Scientist: The target is a HalOD1 output domain-containing protein from Halomicroarcula marina: MATEDADAELSLPHPISGSWSPVTSPTVTLVETIAEAIGRETEAMPPLADAIDPDALDALLSRRYGENGDGLSVSFNYDGLRVTLDTDGYLYVQSRTGTDG

The starting binder is a nanobody, numbered sequentially rather than by an antibody scheme: QVQLVESGGGLVQAGGSLRLSCAASGRTLSGRAVAWFRQAPGKEREFVAAVHWNGRAHYADSVKGRFTISRDNAKNTVFLQMNSLKPEDTAVYYCAAAGLDFVSPYDEFYKYWGQGTQVTVSS

Computed backbone of the complex, before any changes:
């Protein structure tokens, strides 16, 4: 059963994998991707800044974009979700409880 | 808003090859991931492969090394090249598009679906 509580933390029934590029910042891509996946408007998403400095994250990831899998990977909690972004242009999102492998 | 039509299915001998196409109309597949799923009679629909807007691909373990997904963004078309086909690959193959450029092996994350094309692999 999907979450029924409007005050519940963000959750996903299953993990998703997305793609980002420097054309659109990784943090904007992340929030838009999660919002689309869970069926919520972007304006209704918890502020990413509460979880991580989005300008710093954008700068770090975009500077090293395309470093052939040996670059950087950053993981953090975003409300009820565990998020990973890497310099290969991937993003990965899953629910924080029971799904963190 | 996105209408998907699969083609290229048919009957083929085991060990043979087929190339499936998924053409979009209405709106483009711009910025959207596309996946192929398949469903054999009496079975649940299962993930086959997906491709991001930039061409990065993901495959189910059962088809890795035999199938190749690709896209031609200018023609708004996605392809599934199926080599070394086995009788177990017999199914209706569906093309599906996500709302944005993300993939999942779970069909609930895809918003637009084609009607399917039959692939039959005989011994």

Where do they meet?

Colleague: The binder's CDR3 lies across the target's Leu12 to Ser19, a loop running into a strand, and a helix bearing Glu32, Thr33, Glu36 and Ala37. CDR2 reaches the strand and the target's Asp88 and Gly89. All structures and mutation effects here are computed, not measured.

Scientist: The binder's Phe102, in CDR3, packs against target Ile16, Thr33, Glu36 and Ala37. Is Phe102Trp favourable or unfavourable for binding?

Colleague: Strongly unfavourable, as predicted for this sequence. The design has no reliable pose, so its contacts cannot tell us why.

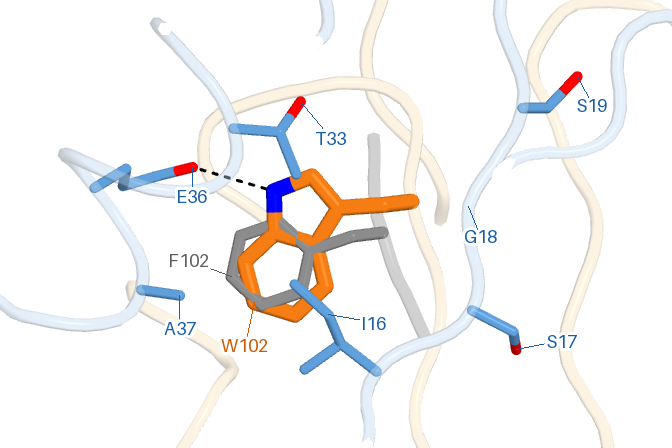
Phe102Trp near target Ile16, Thr33, Glu36 and Ala37, with the old side chain gray, the new one orange and target residues blue. Each close-up shows one of several predicted models, with close polar atoms joined by dashes; only those that persist from model to model count as bonds in the text.

Scientist: Arg56, in CDR2, hydrogen-bonds to the target backbone at Asp88 and Gly89. Does the Arg56Asn variant lose affinity?

Colleague: Yes, a large loss is predicted, and the placement becomes uncertain. Asparagine is probably too short to replace arginine's bonds.

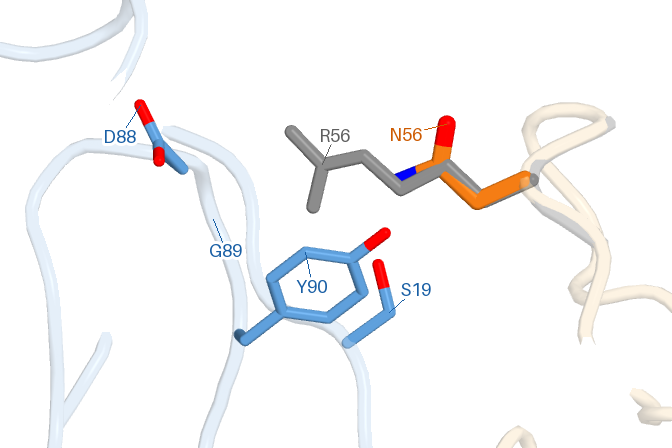
Arg56Asn laid onto the earlier pose, beside target Asp88, Gly89 and Tyr90.

Scientist: Tyr106, in CDR3, rests on target His14. Would Tyr106Ile make the binder better?

Colleague: Probably not; it looks far worse, with no dependable pose. A side chain branching close to the backbone may fit poorly here.

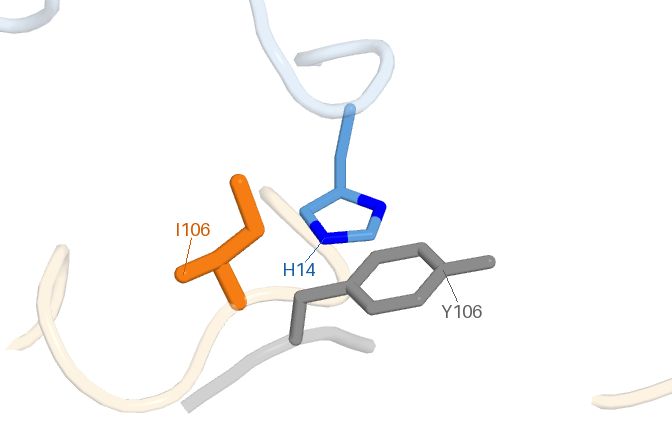
Tyr106Ile beside target His14.

Scientist: Does Tyr106Glu, at that same His14 contact, favour or disfavour binding?

Colleague: It is predicted to disfavour binding heavily, again without a settled complex. A negative charge may be unwelcome on this acidic target.

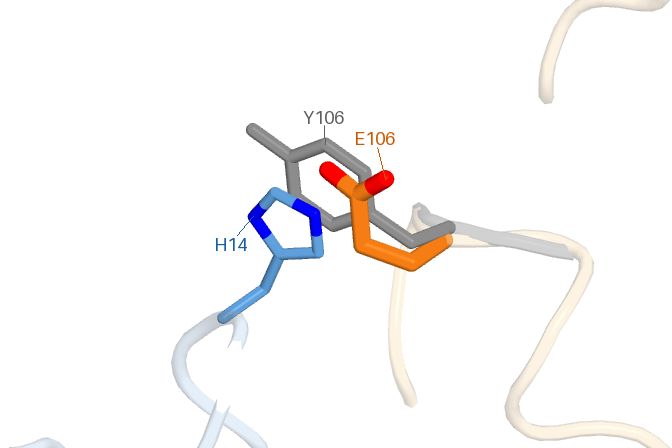
Tyr106Glu overlaid on the earlier pose, beside target His14.

Scientist: Phe109, in CDR3, touches target Leu12, Pro13, His14, Ile16 and Ala37. Which way does Phe109Met shift affinity?

Colleague: Upward; predicted affinity rises greatly, and this becomes the parent sequence, on which further designs build. Met109 touches only Pro13 and His14, and Arg56 loses its bond to Gly89. Fewer contacts don't explain a gain, though flexible methionine may settle against the loop more easily than a rigid ring.

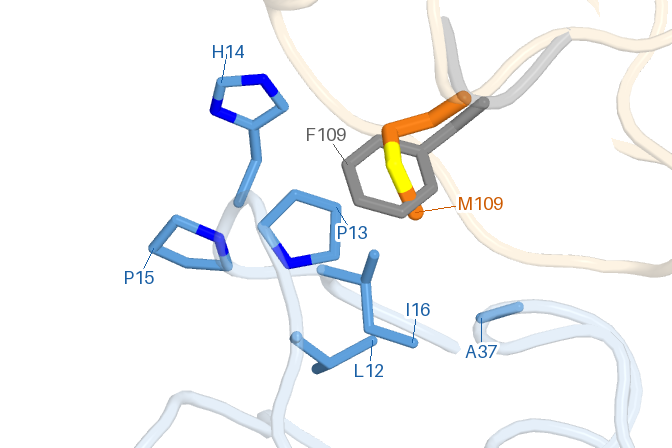
Phe109Met near target Leu12, Pro13, His14, Ile16 and Ala37.

Scientist: In this parent, Arg56 lies against target Tyr90. Is Arg56Phe favourable or unfavourable?

Colleague: Very unfavourable in the prediction. Phe56 still meets Tyr90, so packing alone seems insufficient. Arginine's charge or hydrogen-bond donors may matter near Asp88.

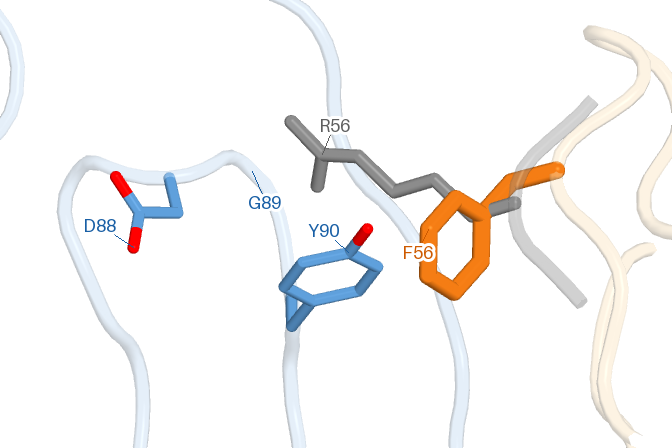
Arg56Phe beside target Asp88, Gly89 and Tyr90.

Scientist: Phe102 still sits among target Ile16, Thr33, Glu36 and Ala37. Does Phe102His lose affinity?

Colleague: Yes, predicted affinity falls steeply, and no convincing pose emerges. The smaller, more polar ring probably covers Ile16 and Ala37 poorly.

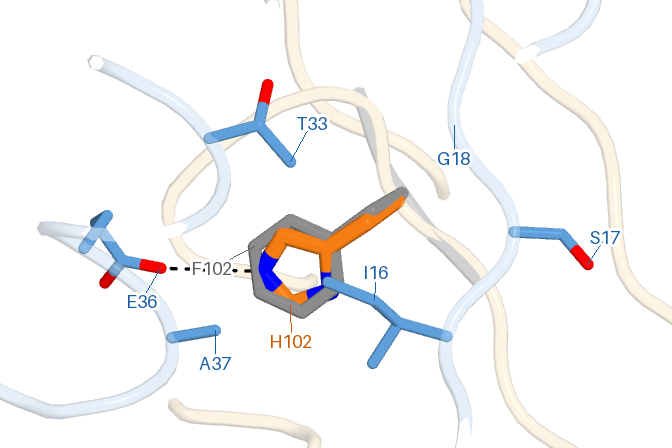
Phe102His near target Ile16, Thr33, Glu36 and Ala37.

Scientist: Glu108, in CDR3, now contacts target His14. Would Glu108Arg improve the binder?

Colleague: Probably not; it looks much worse and cannot be placed confidently. Reversing the charge may upset the contact with His14 or the shape of CDR3.

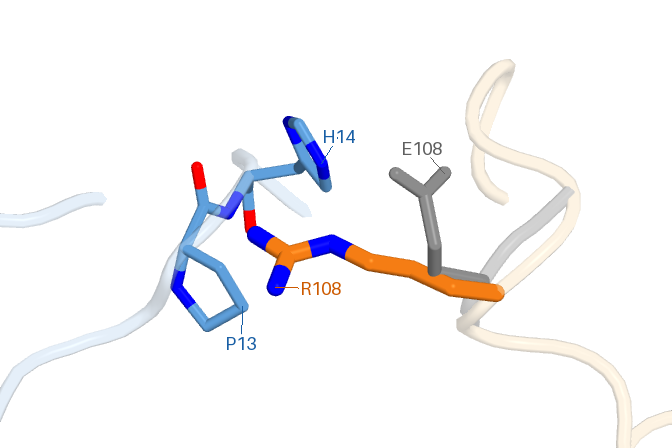
Glu108Arg laid onto the earlier pose, near target Pro13 and His14.

Scientist: Back at Arg56 and its contact with target Tyr90, does Arg56Val favour or disfavour binding?

Colleague: It disfavours predicted binding sharply, leaving the pose unresolved. Like asparagine and phenylalanine, valine lacks the long, positively charged side chain this spot seems to prefer.

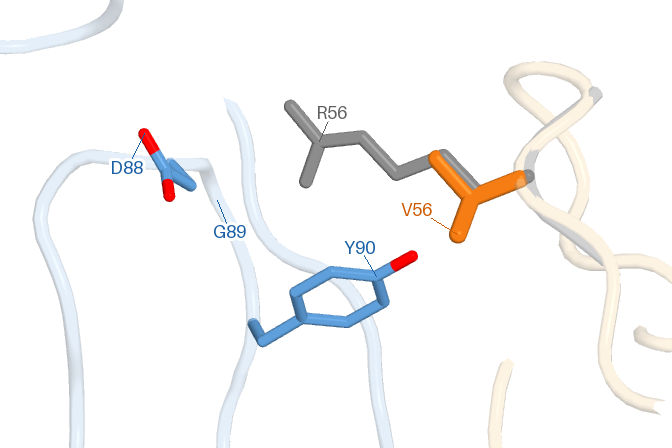
Arg56Val overlaid on the earlier pose, near target Asp88, Gly89 and Tyr90.

Scientist: Val103, in CDR3, packs on target Ser17, and their backbones share a hydrogen bond. Which way does Val103His move affinity?

Colleague: Downward; a large drop is expected, with no trustworthy pose. Valine favours an extended backbone, so it may support that strand-like pairing better than histidine.

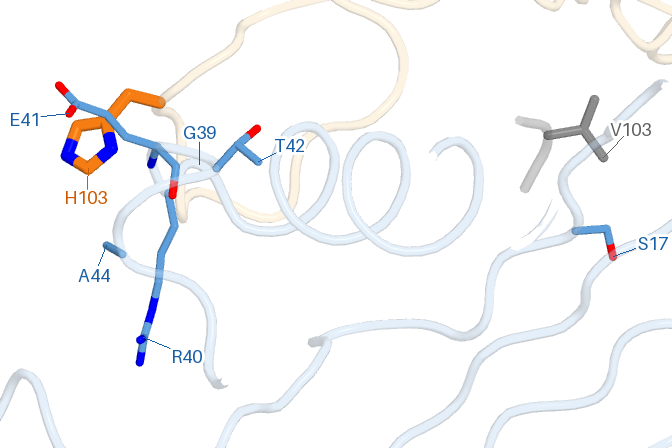
Val103His laid onto the earlier pose, with target Ser17, Arg40, Glu41 and Thr42.

Scientist: Tyr106 still leans on target His14. Is Tyr106Val favourable or unfavourable?

Colleague: Markedly unfavourable, by prediction. Val106 keeps the His14 contact, so merely touching it isn't enough. Valine shares isoleucine's early branching, which may be the problem.

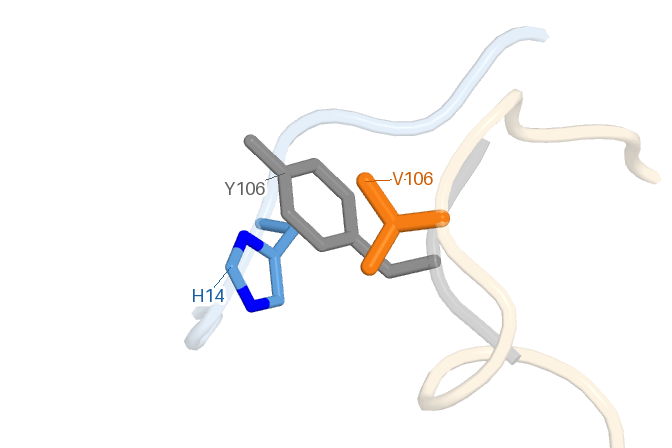
Tyr106Val beside target His14.

Scientist: Ala98, at the base of CDR3, has no consistent target contact. Does Ala98Pro lose affinity?

Colleague: Yes, the computed loss is large. Pro98 makes no steady contact either, so the effect is presumably indirect: proline restricts the backbone and removes an amide hydrogen, which could distort CDR3.

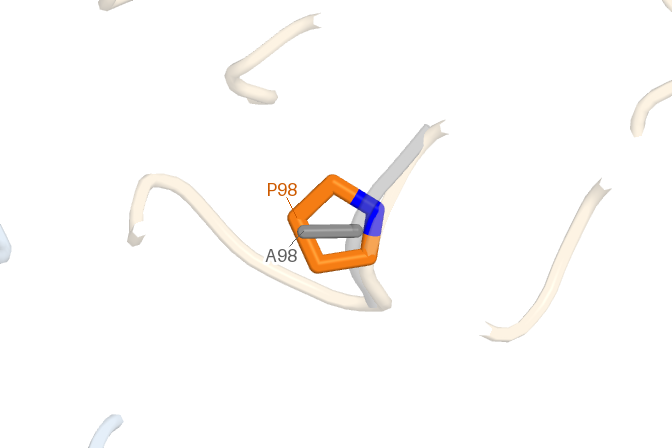
Ala98Pro, with no target residue close enough to draw.

Scientist: Asp101, in CDR3, forms a backbone-to-backbone hydrogen bond with target Ser19. Would Asp101His make a better binder?

Colleague: Probably not; it looks far worse. His101 leaves Ser19 to pack on Thr33 and Glu36 and hydrogen-bond with Glu36. The binder's Leu100 trades its packing on Glu32 and Glu36 for a backbone bond to Glu36, and its Lys111 loses a salt bridge to that glutamate. The loop seems to shift, with new bonds failing to repay the losses.

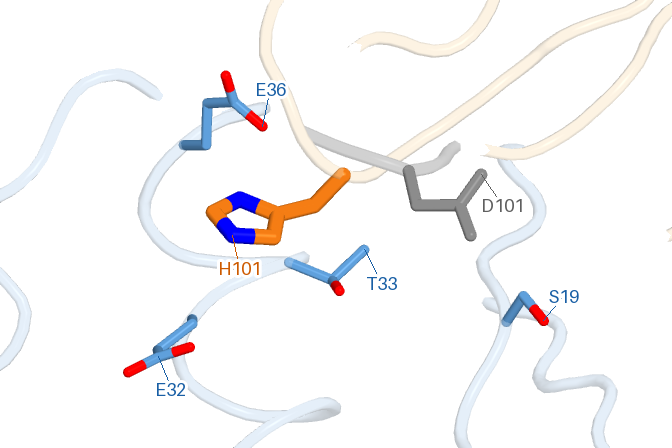
Asp101His near target Ser19, Glu32, Thr33 and Glu36.

Scientist: With Met109 in place, Phe102 contacts target Ile16, Thr33, Glu36 and Ala37. Does Phe102Trp favour or disfavour binding here?

Colleague: It plainly favours predicted binding, and Phe102Trp+Phe109Met becomes the parent sequence. Trp102 keeps the packing on Ile16, Thr33 and Ala37 and hydrogen-bonds to Glu36, presumably through its ring NH. The same mutation fares badly alongside Phe109, which also touches Ile16 and Ala37, so methionine may free the room tryptophan needs.

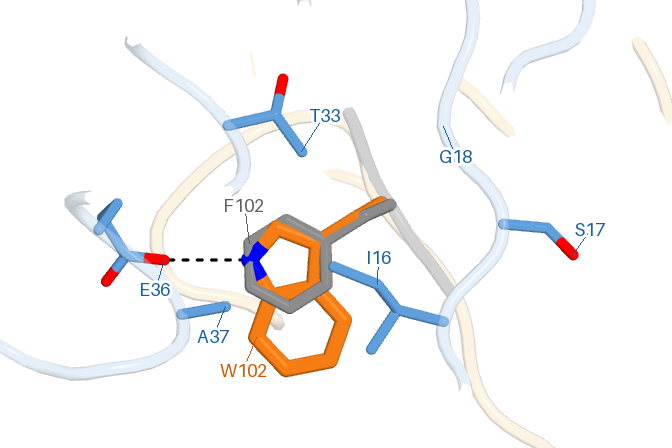
Phe102Trp in the Met109 background, near target Ile16, Thr33, Glu36 and Ala37.

Scientist: Ser104, in CDR3, hydrogen-bonds to the backbone of target Pro15. Which way does Ser104Arg shift affinity?

Colleague: Downward; affinity likely drops a long way, and the pose is uncertain. Arginine is probably too bulky where a small hydroxyl reaches the target's backbone.

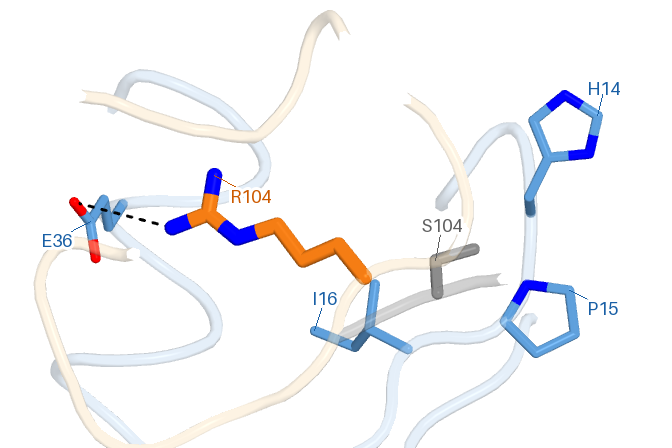
Ser104Arg near target His14, Pro15, Ile16 and Glu36.

Scientist: Leu100, in CDR3, packs against target Glu36. Is Leu100Ser favourable or unfavourable?

Colleague: Highly unfavourable in the modelling. Ser100 still touches Glu36, but Trp102 loses its hydrogen bond there. Leucine's bulk may hold the glutamate in position for tryptophan.

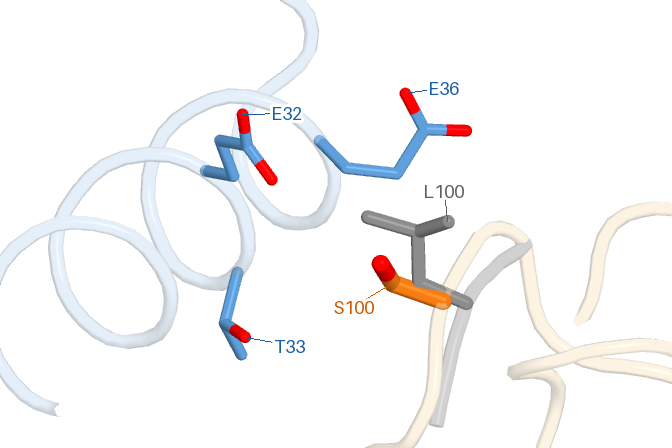
Leu100Ser beside target Glu32, Thr33 and Glu36.

Scientist: Asp101 has its backbone bond to target Ser19 in this parent too. Does Asp101Glu lose affinity?

Colleague: Yes, a great deal, according to the prediction. Glu101 only grazes Ser17, Gly18 and Ser19, and the bond is gone. The charge is unchanged, so aspartate's shortness probably helps set the loop's shape, which would fit the histidine result too.

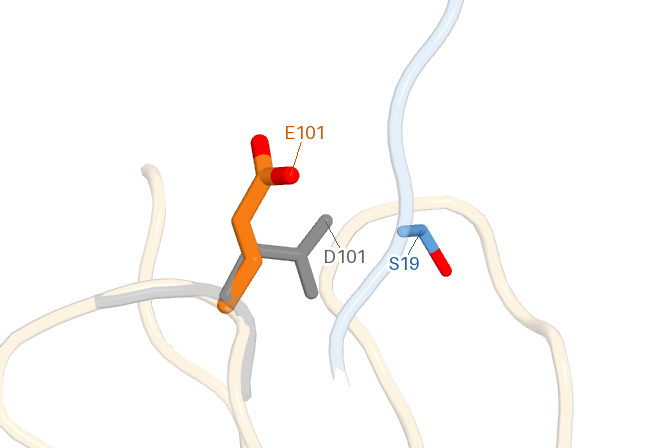
Asp101Glu beside target Ser19.

Scientist: His52, in CDR2, lies on target Gly18 and Ser19. Would His52Phe make the binder better?

Colleague: Probably, yes; the predicted gain is clear, and Phe52 joins the parent sequence. It keeps both contacts and adds Ser17 and Tyr90. Glycine leaves the strand's face open, and a larger, nonpolar ring likely covers it better.

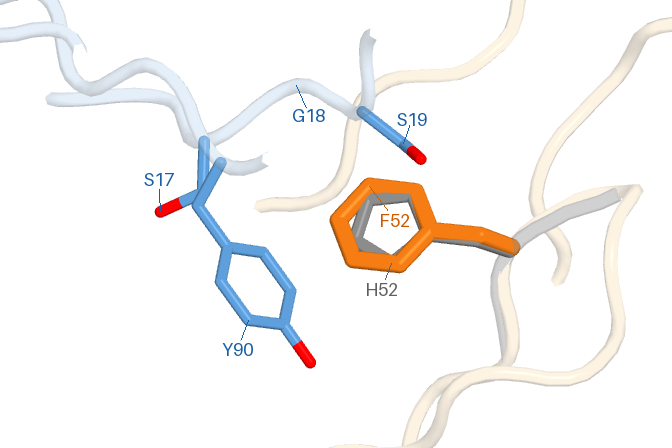
His52Phe near target Ser17, Gly18, Ser19 and Tyr90.

Scientist: Tyr106 now packs on target His14 and Pro15. Does Tyr106Gln favour or disfavour binding?

Colleague: Neither; predicted binding is about the same, and the parent keeps tyrosine. Gln106 touches only His14, so a ring seems dispensable here. Glutamine avoids both early branching and negative charge, though isoleucine, valine and glutamate appear in earlier parents, which weakens the comparison.

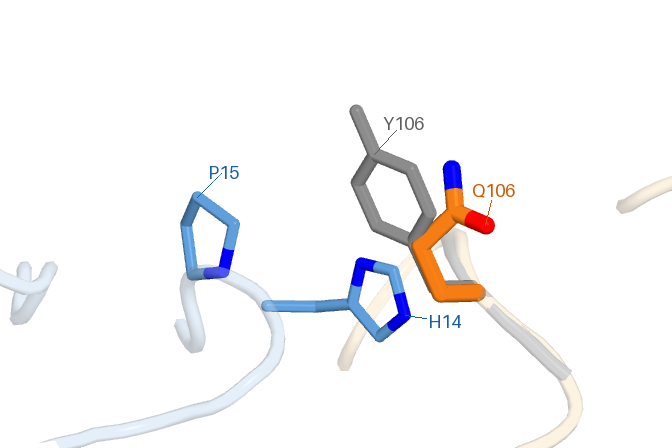
Tyr106Gln beside target His14 and Pro15.

Scientist: Which design is best overall?

Colleague: His52Phe+Phe102Trp+Phe109Met, which has a confidently modelled interface and is predicted to bind far better than the start: QVQLVESGGGLVQAGGSLRLSCAASGRTLSGRAVAWFRQAPGKEREFVAAVFWNGRAHYADSVKGRFTISRDNAKNTVFLQMNSLKPEDTAVYYCAAAGLDWVSPYDEMYKYWGQGTQVTVSS

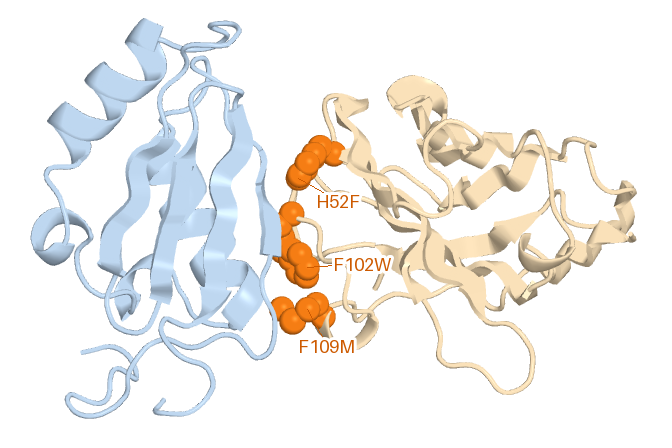
The final complex, with the target pale blue, the binder pale orange and side chains that differ from the start as orange spheres.

Scientist: What does this target want from a binder?

Colleague: The predictions favour a large aromatic at binder position 102, covering target Ile16, Thr33 and Ala37. Tryptophan does best and bonds to Glu36, but its gain appears with flexible Met109 on the Pro13 and His14 loop, and not with Phe109. Leu100 appears to support that bond.

Along the target's strand and loop, they favour Val103 pairing with Ser17, small Ser104 bonding to Pro15, and Glu108 with tyrosine or glutamine at 106 against His14. Asp101 is worth keeping, although its Ser19 bond is not a steady feature of the final complex. In CDR2, they favour nonpolar Phe52 over Gly18 and long, positive Arg56, which in the final design packs on target Tyr90 and hydrogen-bonds to Tyr65 and the Asp88 and Gly89 backbone.

They disfavour replacing Arg56, proline at 98, serine at 100, histidine or glutamate at 101, histidine at 102 or 103, arginine at 104 or 108, and early branching or negative charge at 106.